# Replacements in a minibinder against NADH-quinone oxidoreductase subunit E

Target, from Verrucomicrobiota: MKETVEQRNGVNAGTTFPQDWEERVEKVIAQFPVSKRSACLPLLHLWQSTFGYISEEGVQWIAARLGLEPIHVWELVTFYPMLRQEPVGKVHFKVCRTLSCALGGAGELYEYLRGRCRMGQPDEHGVCRSSDGVYSMEWVECLASCGTPPVMMVHDEFYDRVTTEKAEKILEKWATER

Starting minibinder, 68 residues: MTFEEVMEELEEFNLTNPEQYRKAIEFIRSYMENNPYDESSPSSRYERRQFLEHYAYILEYELERLEQ

The target site includes basic R24 and K27, polar Q31, a loop from F32 to S35, and a largely hydrophobic surface around L41, P42, H45, L46, Y80 and M82. The binder meets it mainly through helices 1 and 3.

All structures and outcomes here are computed predictions, untested by experiment. Each trial modifies the incumbent, the best binder so far.

## Trial 1: E11->M, Y21->P, E39->Q

This variant is predicted to engage the target less strongly than the incumbent. Binder position 11 gives up its salt bridge to target R24, and P21 loses the tyrosine's hydrogen bond to the target Q31 backbone. Binder I58 and L59 also lose packing, while loop position 39 stays unengaged. Proline may distort helix 2, but its effect is not isolated.

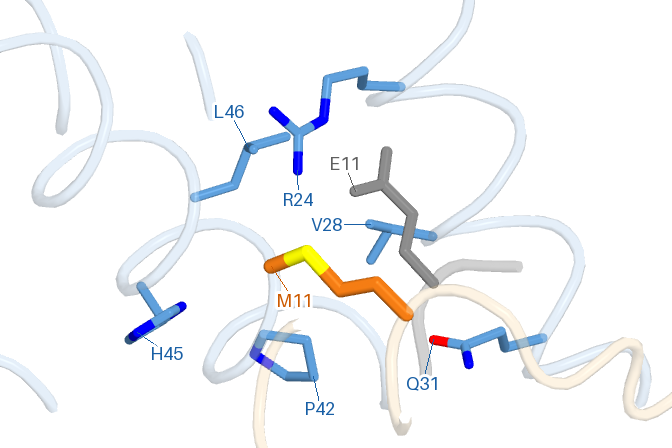
E11->M, old side chain gray and new orange, with target R24, V28, Q31 and L46 in blue. Here and below, any dashes link polar atoms that lie close in one sampled model; the description keeps to bonds found in a majority of the models.

## Trial 2: F51->I

Carrying F51->I, the binder is expected to be far weaker than the incumbent. In helix 3, F51 rests against target L41, H45 and M82; with isoleucine, no reliable complex emerges. A shorter, branched side chain probably cannot fill the ring's space.

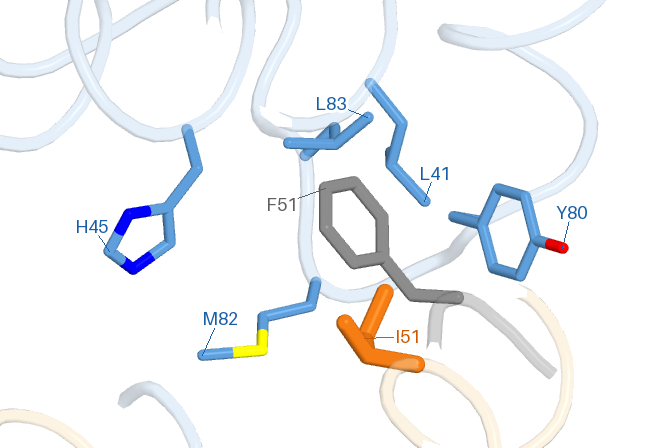
F51->I beside target L41, H45 and M82.

## Trial 3: E11->M

The E11->M variant's predicted engagement intensifies, making it the incumbent. This helix 1 position trades its bonds to target R24 and Q31 for packing against V28 and L46, while binder E8 takes over the R24 salt bridge. Methionine apparently reaches a hydrophobic patch that glutamate suits poorly. Trial 1's loss therefore points to the accompanying replacements.

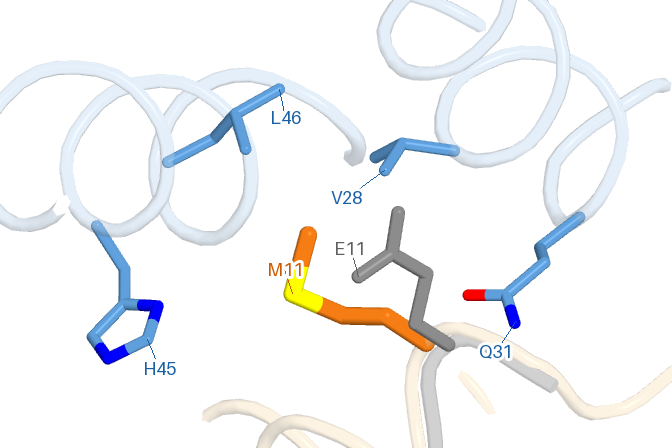
E11->M with target V28, Q31, H45 and L46, the old binder overlaid on the new pose.

## Trial 4: N14->D, Y21->R, L59->R

This variant is modelled to engage far less strongly than the incumbent, and its placement is uncertain. Previously, binder N14 grazes target K27, binder Y21 bonds to the target Q31 backbone, and binder L59 covers target F32. Charge beside that aromatic ring may be costly, though any of the replacements could contribute.

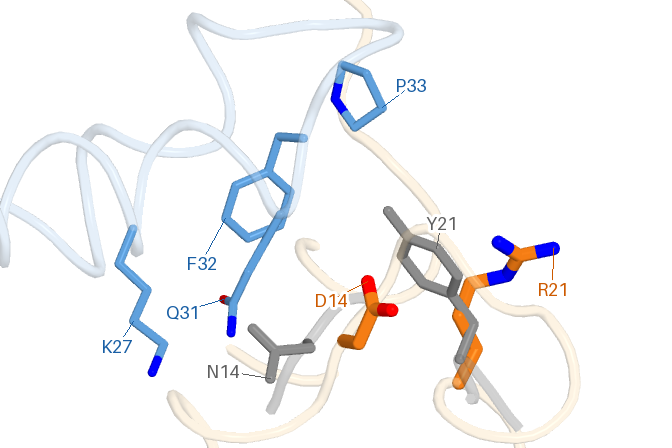
Y21->R and N14->D overlaid on the earlier pose, with target K27, Q31, F32 and P33.

## Trial 5: F3->M, E12->D, E47->K

With these replacements, the binder is predicted to be much weaker than the incumbent. The original F3, E12 and E47 meet target M82, K27 and P81, respectively. Losing an aromatic ring and shortening a salt-bridging side chain could both loosen helix 1, but there is no dependable pose to check.

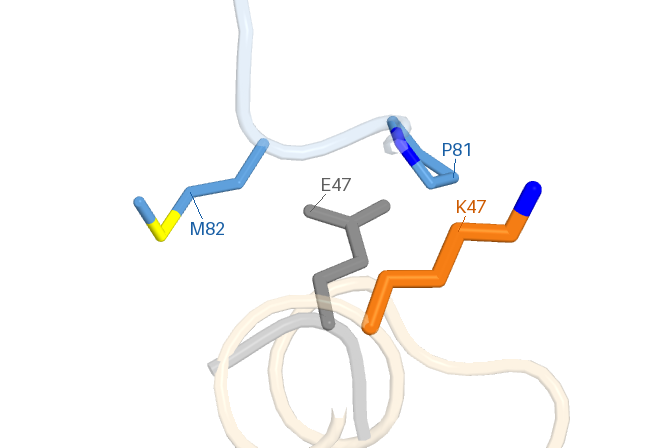
E47->K overlaid on the earlier pose, near target P81 and M82.

## Trial 6: L15->I

The L15->I variant's computed engagement fades. Either side chain in this binder loop lies against target Q31, and binder L66 even gains contact with target V34. The contacts do not explain the decline.

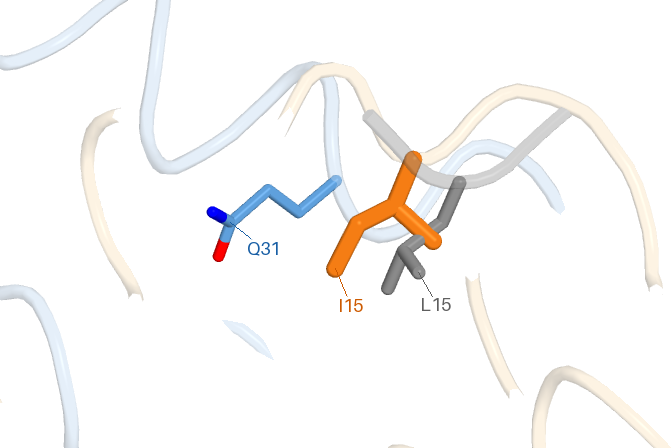
L15->I next to target Q31.

## Trial 7: N14->P, S44->E, H54->E

This variant is predicted to engage less strongly than the incumbent. Binder E54 preserves histidine's contacts with target L41 and Y80. Previously unengaged, binder position 44 now pairs with target K94 but also approaches the like-charged D156. Binder P14 no longer brushes target K27, and its neighbor F13 loses a backbone hydrogen bond to target Q31. Loop strain or charge repulsion may outweigh the new salt bridge.

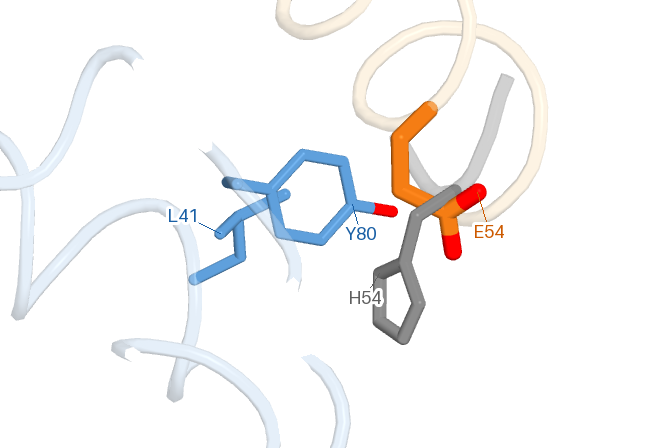
H54->E with target L41 and Y80.

## Trial 8: Y55->I

Carrying Y55->I, the binder is expected to be far weaker than the incumbent, with no trustworthy placement. In helix 3, Y55 hydrogen-bonds to target Q31 and lies against target F32 and P42. Isoleucine offers neither the hydroxyl nor the ring, and both may matter.

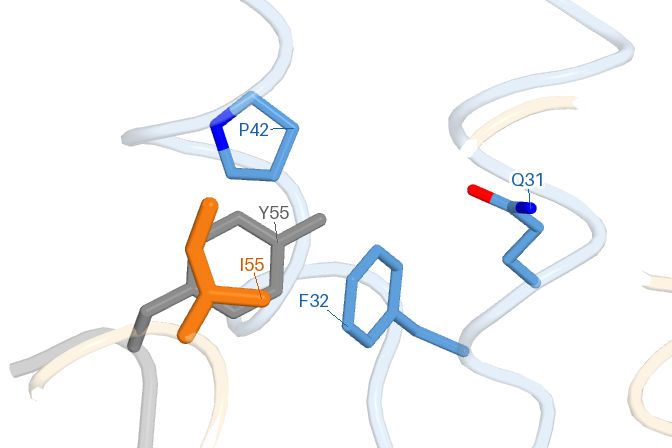
Y55->I among target Q31, F32 and P42.

## Trial 9: E12->L, F51->L, E62->M

This variant's predicted engagement fades sharply, leaving the pose unresolved. Binder L12 cannot form the salt bridge to target K27, binder L51 lacks the ring that meets target L41, H45 and M82, and binder M62 lacks the carboxylate that bonds to the target V34 and S35 backbone. Each is a plausible cause.

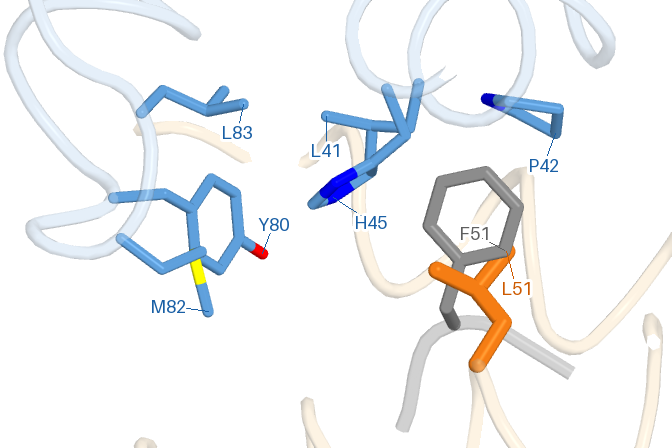
F51->L beside target L41, H45, M82 and L83.

## Trial 10: E4->I, E47->R, I58->V

This variant is modelled to engage about as strongly as the incumbent, which stays. Binder I4 replaces a like-charge approach to target D156 with packing there and on H45, and binder R47 adds target F79. However, the smaller V58 loses target P42, and binder F51 exchanges target H45 and M82 for Y80. Gains and losses may cancel.

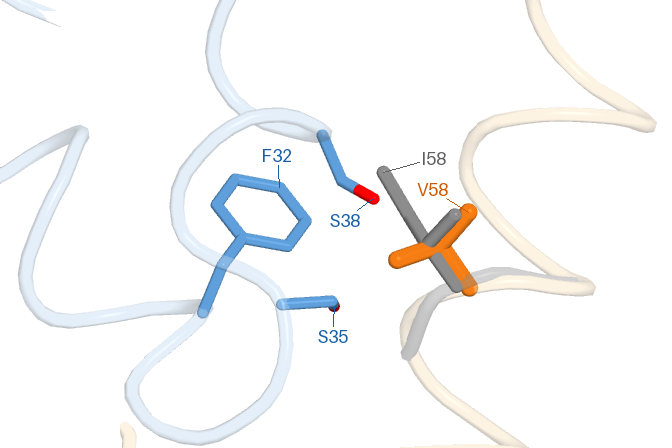
I58->V with target F32, S35 and S38, the old binder overlaid on the new pose.

## Trial 11: L10->S, E12->P, P42->E

With these replacements, the binder is predicted to be much weaker than the incumbent, and no convincing complex forms. Beforehand, binder L10 bonds through its backbone to target Q31, binder E12 pairs with target K27, and binder P42 only skims target E141 and C142. Proline at 12 removes a charge and may disturb the end of helix 1, though its share is unknown.

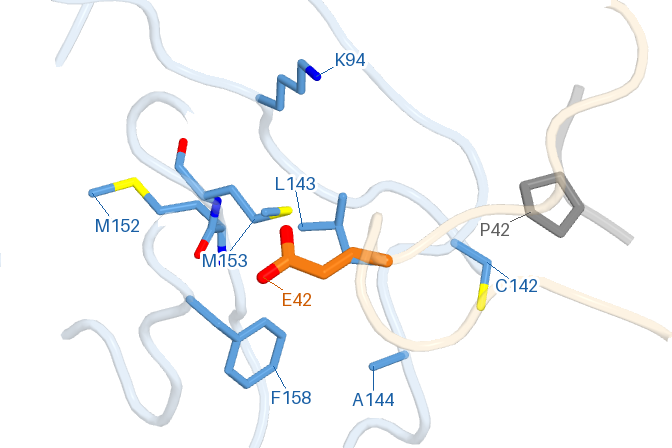
Binder P42->E overlaid on the earlier pose, near target K94, C142 and M152.

## Trial 12: E62->Q

The E62->Q variant's computed engagement falls steeply. Yet this helix 3 residue keeps its packing on target F32 and V34 and its hydrogen bonds to the V34 and S35 backbone. The contacts leave the drop unexplained; a charged carboxylate may simply be the better partner for backbone amides.

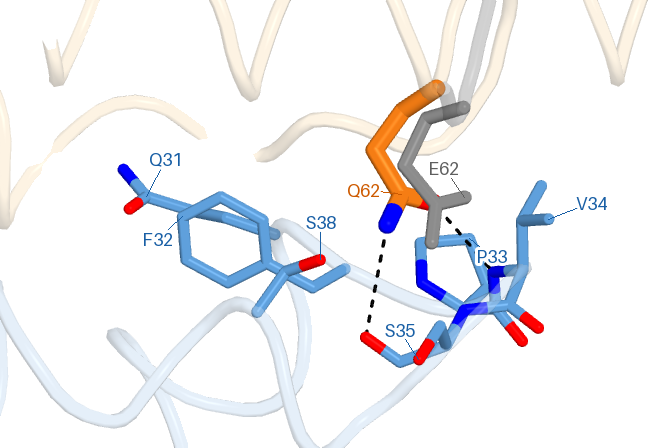
E62->Q against target F32, V34 and S35.

## Trial 13: F13->M, S40->Q, H54->E

This variant is predicted to engage more strongly than the incumbent and replaces it. Binder M13 keeps the backbone bond to target Q31, binder Q40 stays unengaged, and binder E54 retains packing on target L41 and Y80 and the Y80 hydrogen bond. The gains appear elsewhere: binder E12 pairs with target R24, and binder R48 reaches target M82. Subtle repositioning may be responsible, but no single replacement earns the credit, and H54->E also appears in the unsuccessful trial 7.

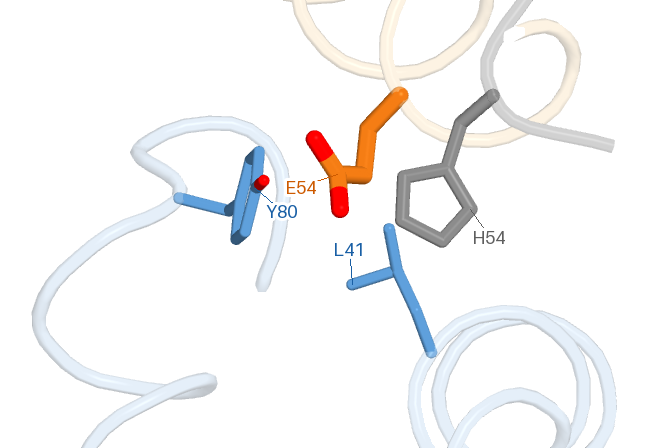
H54->E alongside target L41 and Y80.

## Trial 14: P36->D, Y57->R, R65->G

Carrying these replacements, the binder is expected to be little different from the incumbent, which is retained. Binder positions 36 and 57 make no lasting contact either way, and G65 gives up most of arginine's contact with target V34. That contact seems peripheral.

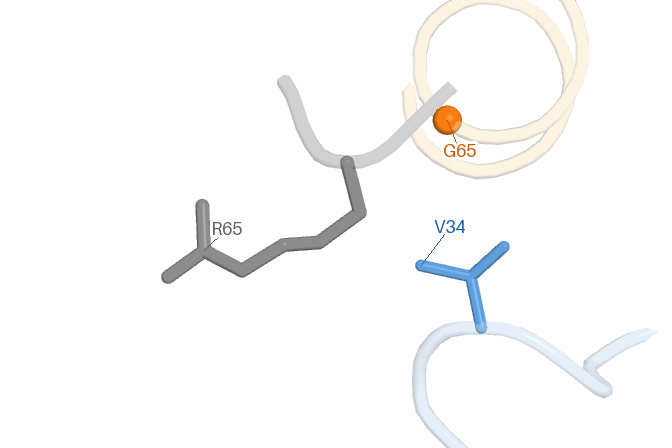
R65->G near target V34.

## Trial 15: M11->Q, L15->F, F51->Y

This variant's modelled engagement fades greatly, and the pose shifts. Binder Q11 abandons target V28 and L46, and binder Y55 loses its bond to target Q31. New hydrogen bonds link binder Q11 and F15 to target Q31, and binder Y51 to the target L41 backbone. They apparently fail to repay the lost packing and displacement.

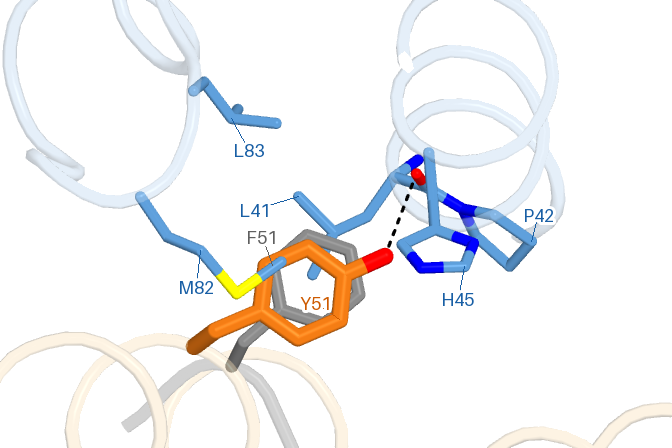
F51->Y with target L41, H45 and M82.

## Trial 16: P42->R

The P42->R variant is predicted to engage about as strongly as the incumbent and is not kept. Neither residue in this binder loop holds a target contact. Binder R48 loses target M82, suggesting that this contact contributes little.

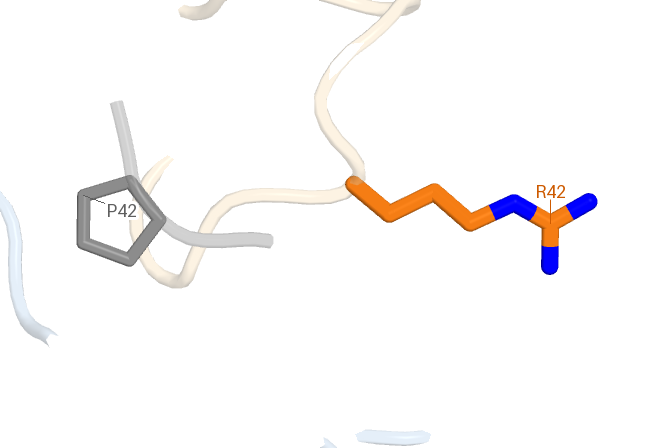
Binder P42->R, the old binder overlaid on the new pose, with no target residue close enough to draw.

## Final design: E11->M, F13->M, S40->Q, H54->E

The best design comes from trial 13 and is predicted to be far better than the start: MTFEEVMEELMEMNLTNPEQYRKAIEFIRSYMENNPYDEQSPSSRYERRQFLEEYAYILEYELERLEQ

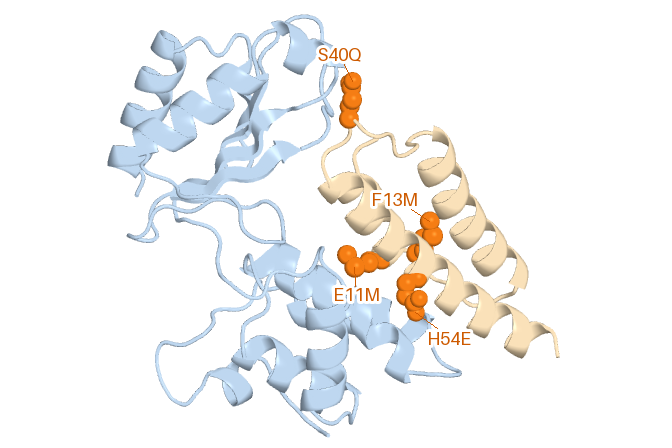
The final complex, target pale blue and binder pale orange, with replaced side chains as orange spheres.

## What the target wants

The predictions favor aromatic anchors on binder helix 3: phenylalanine at 51 against target L41, H45, M82 and L83, and tyrosine at 55 bonding to target Q31. They also favor glutamate at binder 62 facing the target V34 and S35 backbone, and methionine at binder 11 reaching target V28 and L46. Single replacements support each preference, as well as leucine over isoleucine at binder 15.

Combined replacements suggest, less firmly, keeping binder E12 near target R24 and K27, binder Y21 at target Q31, and hydrophobic binder L59 on target F32. Binder position 54 bonds to target Y80 as either histidine or glutamate.

The predictions disfavor isoleucine at the aromatic anchors, neutralizing binder E62, and possibly prolines near the binder residues that hold target Q31. Extra hydrogen bonds alone do not ensure better predicted binding.